# Side-chain substitutions in a minibinder for an archaeal ACT domain-containing protein

The target is an ACT domain-containing protein from Archaea.

Target sequence: MKTVTIVTEDRVGLLADVSGILGDNRINISSISAEAHGKTSVLNIVTDNPAKAKAVLKKAGYDVSDFEMVVVRLKNKAGELARFTRELAENGVDIRNAYQFPADRGEAVFGFETSNVPKAKKVVASFS

Starting minibinder: MKKIEITKEELDELIKKAEEQGNPKAKTILRGFKLIIENNIEVTEEEAKAFQKEIDELRKILS

In silico complex, binder last:
């Protein structure tokens, strides 16, 4: 089982549409989670066939990553982001790639690719 | 001026140097600065001064 991630504009019916595409292609989904961050939705999909899932979702027009993206919602201030990334560094969490997504007023949403997803999620959960 | 003085090119160079020198803390911190700069995140005058000092320290460490 591996995770593929979709980042796309949030809209009504998004989860149903993505699940439908996977179901139509007979791809088993172990789990699917969706996080809405302002105008952006991040869907993490755990599947037994990540290569096929990525291919069919790309064909449907979605941007698909083949890693689990760790998402954090911060105040849109440089001090908050710097404090967060310093917490990652202190906990030995690498950042392989990072992305900013559209977010509501006064907030910023960042996605991270890291080799230590469980530790990164703990840092996110304890960050305030 | 609420401005951090470093180019994207130099940031990428410092990240590469941190990786080559086996300094993962510096690499992660620099990627945080890269996000701030690339996305034009609001920086106060006090923050800009503090970040500039930290960047200058990293330049020395990684040179």
């Amino acid at each position: 089982m591996k995770t593929v991630t979709i980042v796309t504009e949030d809209r009504v019916g998004l989860l149903a549409d993505v699940s439908g595409i996977l179901g139509d292609n007979r791809i088993n989904i172990s789990s699917i989670s969706a996080e809405a961050h302002g105008k952006t939705s991040v869907l993490n999909i755990v599947t037994d066939n990540p290569a096929k899932a990525k291919a069919v979702l790309k064909k449907a027009g979605y941007d698909v990553s083949d890693f689990e993206m760790v998402v954090v919602r911060l105040k849109n201030k440089a001090g908050e982001l710097a404090r967060f990334t310093r917490e990652l560094a202190e906990n030995g969490v690498d950042i392989r790639n990072a992305y900013q997504f559209p977010a509501d007023r006064g907030e910023a949403v960042f996605g991270f690719e890291t080799s230590n997803v469980p530790k990164a999620k703990k840092v996110v959960a304890s960050f305030s | 001026m609420k401005k951090i003085e470093i180019t994207k090119e130099e940031l990428d160079e410092l990240i590469k140097k941190a990786e080559e020198q086996g300094n993962p803390k510096a690499k992660t911190i620099l990627r945080g600065f890269k996000l701030i700069i690339e996305n034009n995140i609001e920086v106060t005058e006090e923050e800009a001064k503090a970040f500039q000092k930290e960047i200058d320290e990293l330049r020395k460490i990684l040179s």

All structures and binding outcomes here come from computation, and none from experimental measurement.

## Helix 2 and the segments that follow it

The first candidate combines G32F, I41W and V43I in the binder, and is a far poorer predicted binder than the starting design, which serves as the initial reference. In that design, G32 on helix 2 only grazes target L81 and T85. In the following loop, binder I41 rests against target K77, A78 and F110, and binder V43 against A78. The candidate has no reliable bound model. All three side chains grow, so crowding is a plausible cause, but it cannot be assigned to any one of them.

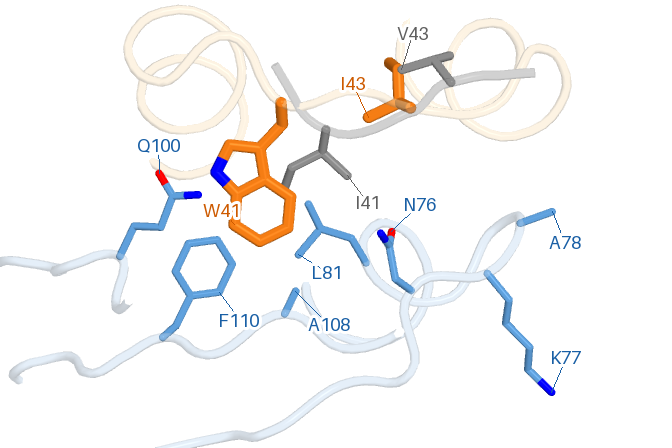
Binder substitutions I41W and V43I near target K77, A78, L81 and F110, with old side chains in gray, new ones in orange and target residues in blue. These views use one predicted model apiece and draw its polar contacts as dashes; some don't hold up in repeat predictions, and the text doesn't count them.

K34R, on helix 2, is predicted to be tolerated, ranking about level with the reference. Neither lysine nor arginine keeps a persistent contact with the target, and the positive charge is conserved. The reference retains K34.

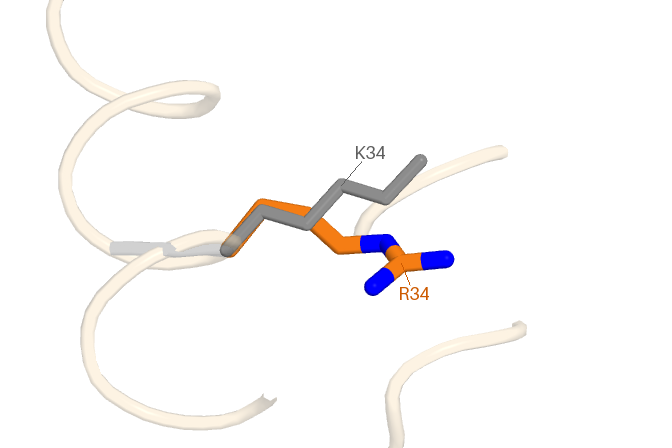
Binder substitution K34R, with no target residue near enough to be drawn.

The neighboring substitution L35V is computed to be unfavorable. Binder L35 lies in a hydrophobic patch formed by L81 on the target helix and A98 and F110 on its strands. With valine, the complex cannot be modelled with confidence. Valine is one carbon shorter and branches next to the backbone, so it probably falls short of the surface that leucine fills. L35 stays.

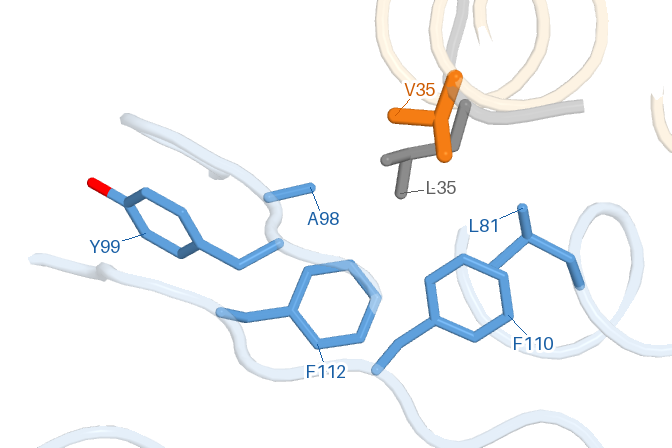
Binder substitution L35V beside target L81, A98, F110 and F112.

On helix 3, E54R is predicted to be severely damaging and is discarded. Binder E54 forms a salt bridge with target R86, whereas the arginine candidate yields no dependable binding geometry. Reversing the charge would place two positive side chains face to face, which makes repulsion a likely explanation.

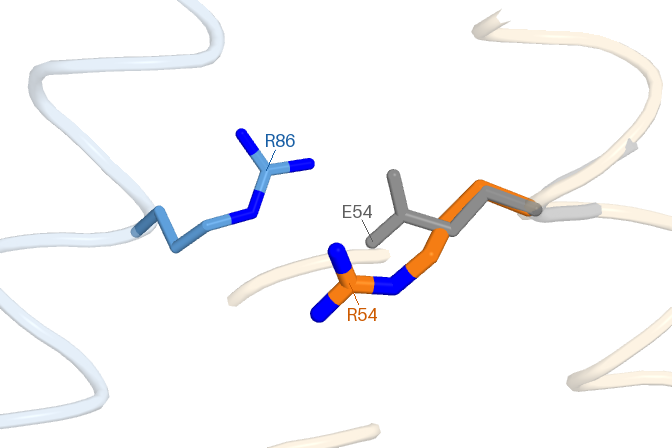
Binder substitution E54R near target R86, with the variant overlaid on the earlier design's pose.

## The two ends of helix 2

P24I ranks better than the reference. Binder P24, near the start of helix 2, has no lasting contact with the target, while isoleucine reaches D94 in a target loop. The branched hydrocarbon side chain appears to extend the packed surface at this edge of the interface. The candidate becomes the reference.

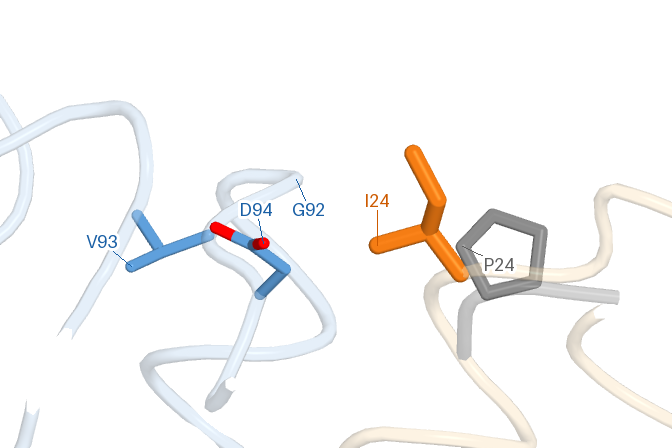
Binder substitution P24I beside target G92, V93 and D94.

In the loop beyond the other end of the helix, I41M is predicted to be advantageous. Methionine keeps the contacts of isoleucine with target K77, A78 and F110 and also reaches L81. Its long, unbranched side chain can presumably bend into a recess that isoleucine does not fill. Binder I24 additionally meets target G92 in this model. The new reference carries both I24 and M41.

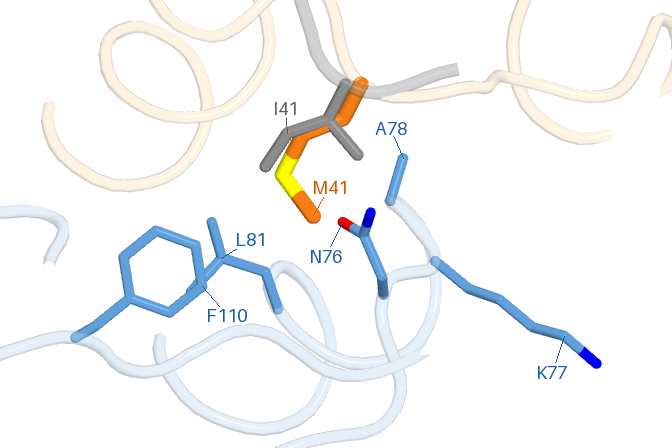
Binder substitution I41M among target N76, K77, A78, L81 and F110.

## Contacts along the target helix

F51Q, on helix 3, gives a poorer predicted binder and is not kept. Binder F51 covers target A78 and A82, whose small methyl groups leave room for a broad nonpolar ring. Glutamine only brushes these residues and G79, and the distant contact between binder I24 and target G92 disappears. A narrower, polar side chain seems a poor match for this alanine surface.

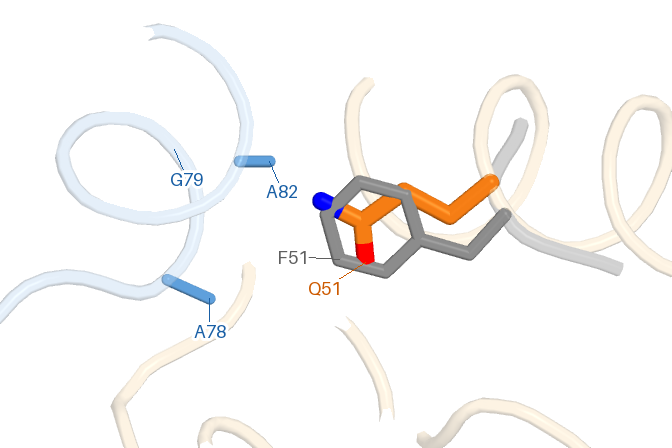
Binder substitution F51Q facing target A78, G79 and A82.

I36Y is computed to be strongly unfavorable. From helix 2, binder I36 sits against target A78, L81 and A82, of which tyrosine retains only A78. Binder K27 also stops packing against target D94, and binder E47 loses its hydrogen bond to the backbone of target G79. These scattered losses suggest that the ring is too large for the site and shifts the binder. The reference keeps I36.

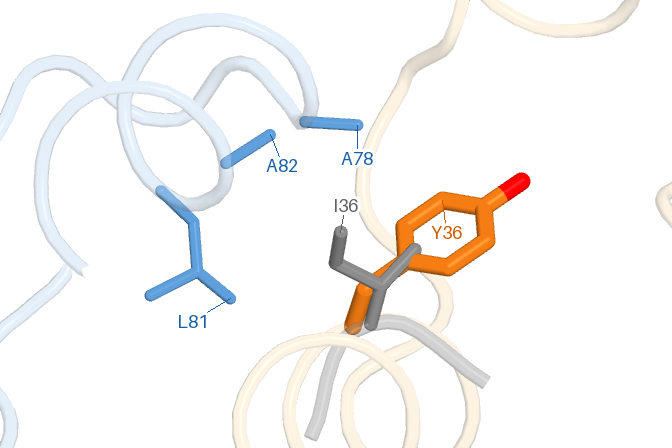
Binder substitution I36Y beside target A78, L81 and A82.

A candidate with G32P, I36V and M41I ranks far worse and is set aside. In the reference, all three binder positions approach target L81, with G32 making only glancing contact, but the candidate has no trustworthy pose to compare. Proline in mid-helix removes a backbone hydrogen bond donor and may bend helix 2, valine shortens the side chain at position 36, and M41I undoes an earlier predicted gain. Their individual shares of the loss are unknown.

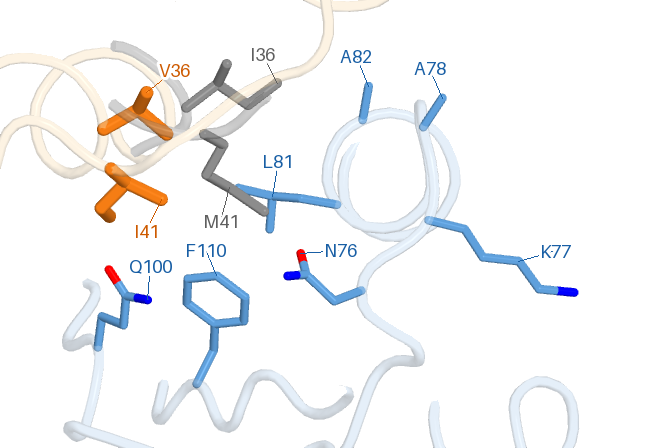
Binder substitutions M41I and I36V near target K77, A78, L81, A82 and F110.

## The target's strands and the start of its helix

L35I leaves predicted binding essentially unchanged. In the current reference, binder L35 touches target L81, A98, F110 and F112. Isoleucine keeps all but F112, and binder N39 no longer packs against target Q100. Since isoleucine is accepted where valine is not, sufficient hydrophobic volume seems to matter more than the branching pattern. The reference continues with leucine.

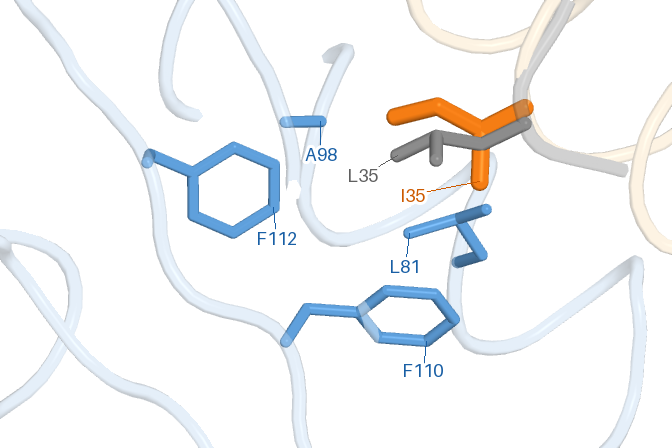
Binder substitution L35I against target L81, A98, F110 and F112.

E47P, early in helix 3, produces a much poorer predicted binder and is dropped. Binder E47 hydrogen-bonds to the backbone of target G79, near the start of the target helix. Proline makes no sustained contact, and binder I24 loses target G92. The cost may come from proline constraining the backbone of helix 3 as well as from the missing bond, and this candidate does not separate the two.

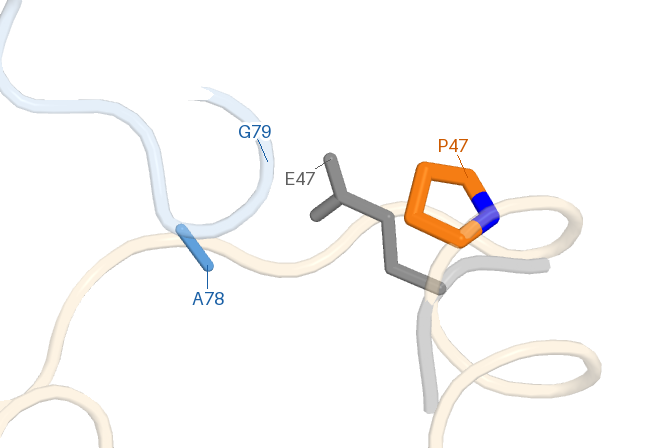
Binder substitution E47P near target A78 and G79.

L35Y is predicted to be damaging, so leucine again stays. Tyrosine retains target L81 and F110 but exchanges A98 and F112 for Q100. Binder M41 loses target F110, and binder K27 loses both its packing and its salt bridge with target D94. The rigid ring and its hydroxyl apparently fit this patch poorly and disturb other contacts. Together with the valine and isoleucine results, this points to a need for an aliphatic side chain of about leucine's size.

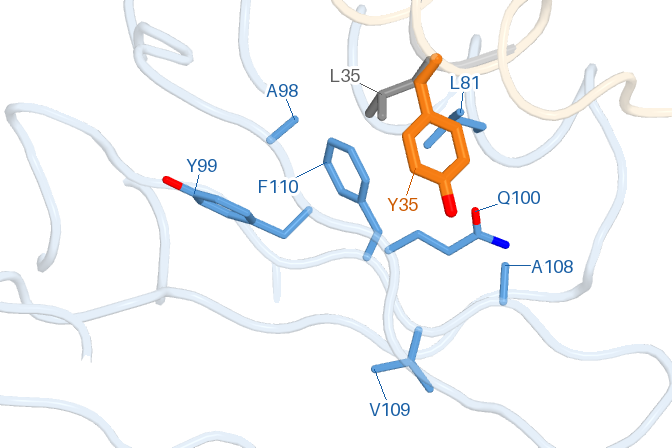
Binder substitution L35Y near target L81, A98, Q100 and F110.

At the end of helix 2, N39H is computed to be neutral. Asparagine and histidine both lie against target Q100 and form a hydrogen bond with it. Either compact polar group can evidently partner the glutamine amide in the models. N39 remains in the reference.

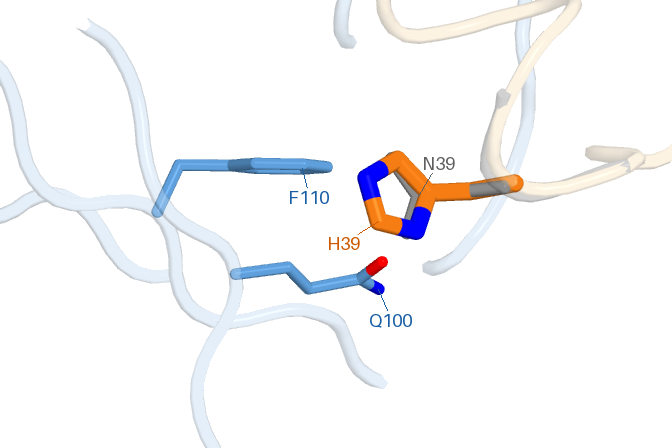
Binder substitution N39H beside target Q100 and F110.

## The target helix and the loop around D94

The combination of K27R, I36H and E42R ranks much worse than the reference and is not adopted. Binder K27 packs and forms a salt bridge with target D94, and binder I36 occupies the nonpolar site at target A78, L81 and A82. In the binder loop, E42 makes a backbone-to-backbone hydrogen bond with target A78. No confident arrangement emerges for the candidate. A polar ring at position 36 is a reasonable suspect given the tyrosine result, although the charge reversal at 42 and the change at 27 cannot be excluded.

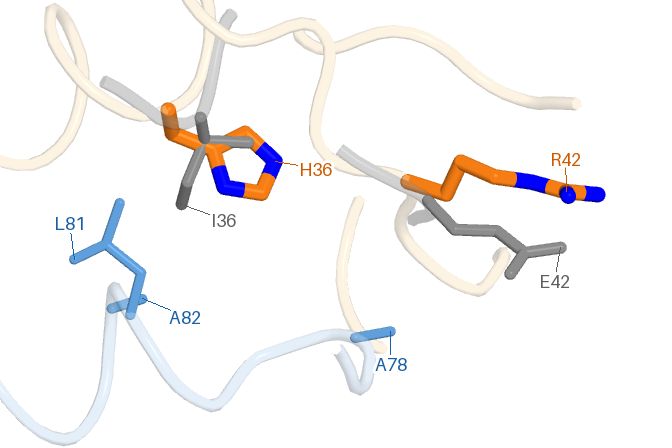
Binder substitutions I36H and E42R near target A78, L81 and A82.

K25M, K27R and G32M, all on helix 2, are together predicted to be highly damaging, and none is carried forward. Binder M25 still touches target A89 but cannot form lysine's salt bridge with E90. Binder R27 keeps the salt bridge with target D94 without the accompanying packing. Binder M32 presses against target L81, A82 and T85, where glycine makes little contact, and binder R31 stops packing against target I95. The methionine at 32 may wedge the helices apart despite its added contacts, but it is not tested alone.

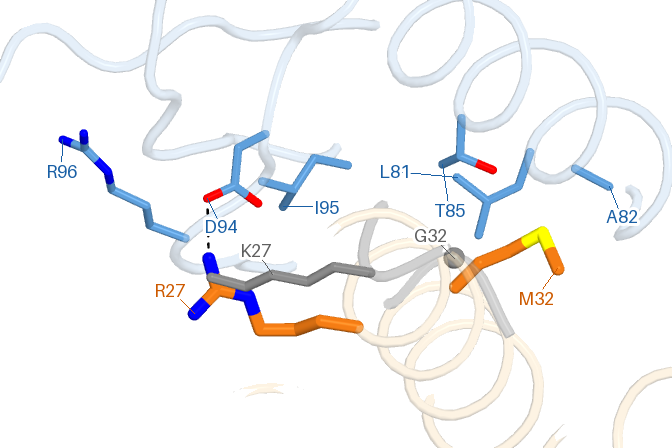
Binder substitutions G32M and K27R near target L81, A82, T85 and D94.

E54L is predicted to be tolerated, with no clear gain or loss. Leucine gives up the salt bridge to target R86 and scarcely reaches that residue. The bridge therefore appears dispensable, which suggests that the large penalty for E54R arises mainly from introducing arginine opposite arginine. The reference retains E54.

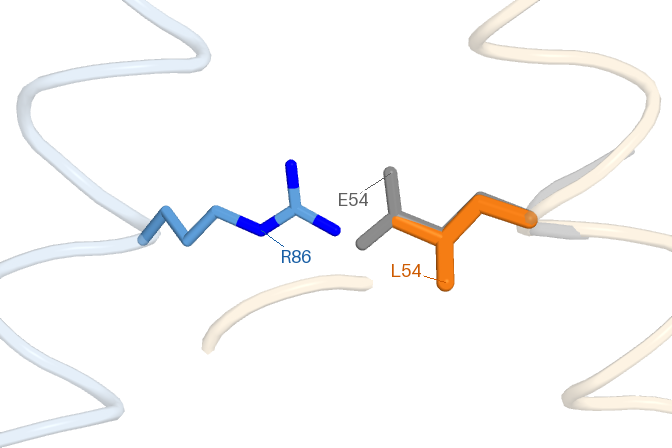
Binder substitution E54L facing target R86.

## The target's edge strand and the binder loop

A candidate carrying T28A, R31F and V43F is a better predicted binder and becomes the reference. On helix 2, A28 keeps threonine's contacts with target A89 and I95 but loses L88 and the hydrogen bond to the V93 backbone. Binder R31 hydrogen-bonds to the backbone of target I95 and R96 and packs against I95, whereas F31 lies along I95, R96, N97 and A98. In the binder loop, F43 touches target A78, as valine does.

Elsewhere, binder K27 gains a hydrogen bond to the target I95 backbone while losing its packing against D94. The salt bridge from binder K25 to target E90 and the hydrogen bond from binder E47 to target G79 also disappear. Broader nonpolar packing may outweigh the lost polar contacts, but the predicted gain belongs to the three substitutions as a group.

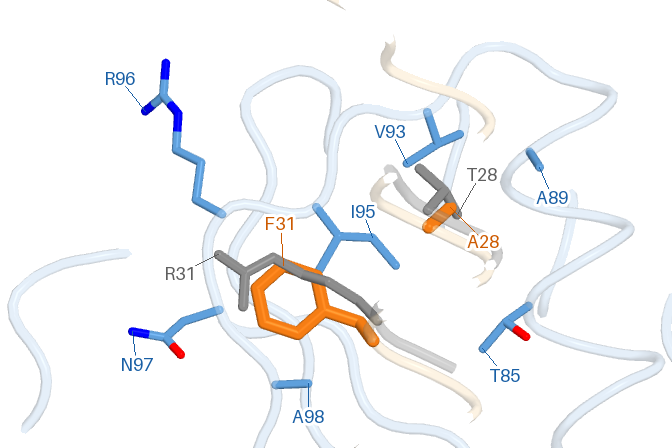
Binder substitutions T28A and R31F near target A89, V93, I95, R96, N97 and A98.

K25S, M41Y and F51W are jointly computed to be very unfavorable, leaving the reference as it is. There, binder K25 touches target A89, binder M41 nestles among target N76, K77, A78, L81 and F110, and binder F51 covers target A78 and A82. The candidate cannot be placed reliably on the target. Two bulkier side chains around A78 could overfill that region, and serine may be too short to reach A89, but neither effect is isolated.

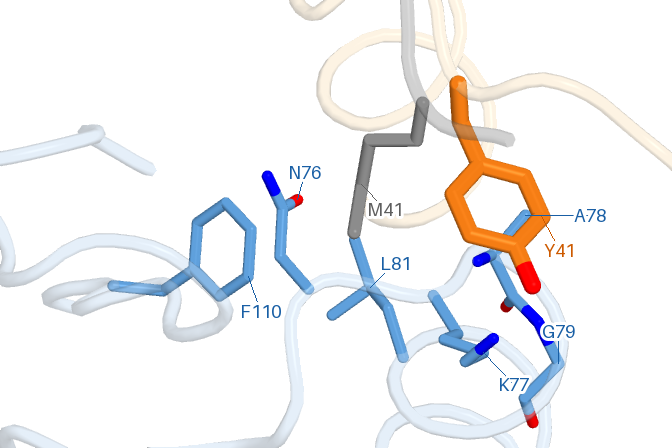
Binder substitution M41Y near target N76, K77, A78, L81 and F110, with the variant overlaid on the earlier design's pose.

K34R, tried again in this background, ranks about the same as the reference. Lysine still has no regular partner, but arginine now hydrogen-bonds to target N97. Binder L35 gains a contact with target Y99, while binder A28 loses I95. The new hydrogen bond brings no net predicted benefit, and K34 is kept.

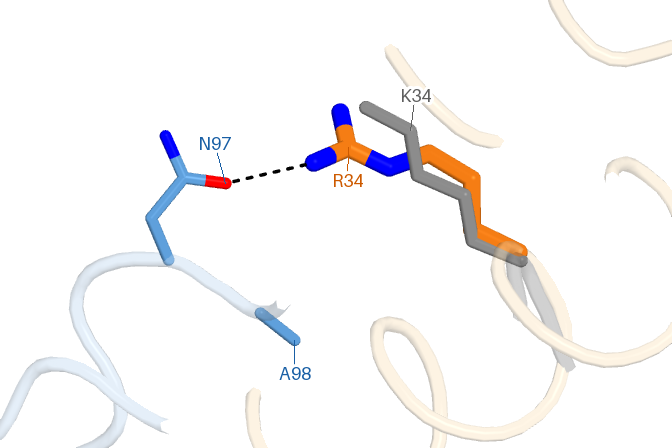
Binder substitution K34R near target N97 and A98.

## The whole interface

The best design carries P24I, T28A, R31F, I41M and V43F. It is a far better predicted binder than the starting design, and its interface is modelled with confidence.

Final sequence: MKKIEITKEELDELIKKAEEQGNIKAKAILFGFKLIIENNMEFTEEEAKAFQKEIDELRKILS

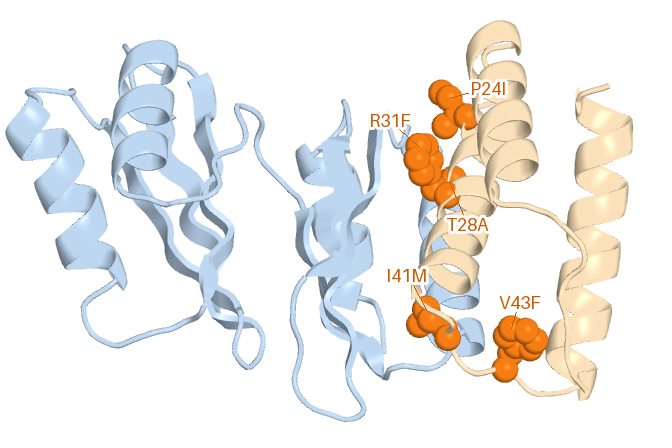
The final complex, with the target in pale blue, the binder in pale orange and the side chains that differ from the start as orange spheres.

The predictions favor a closely fitted nonpolar core around target A78, L81, A82, A98 and F110. On the binder, this means leucine or isoleucine at 35, isoleucine at 36, flexible methionine at 41 and phenylalanine at 51. Isoleucine at 24 extends the interface to target G92 and D94. Alanine at 28 and phenylalanine at 31, which line the target from A89 to A98, are supported only as a set with phenylalanine at 43.

Around this core, the favored design pairs binder K27 with target D94 and the backbone of binder E42 with target A78, while binder K25 and I29 rest against target A89. Either asparagine or histidine at 39 suits target Q100. Position 54 accepts glutamate or leucine opposite target R86, and position 34 accepts lysine or arginine.

The predictions disfavor valine or tyrosine at 35, tyrosine at 36, proline at 47, glutamine at 51 and arginine at 54. Every candidate that replaces G32 or puts an aromatic ring at 41 also ranks far worse, although always with other substitutions present. Keeping glycine at 32 and methionine at 41 is therefore the choice the models best support.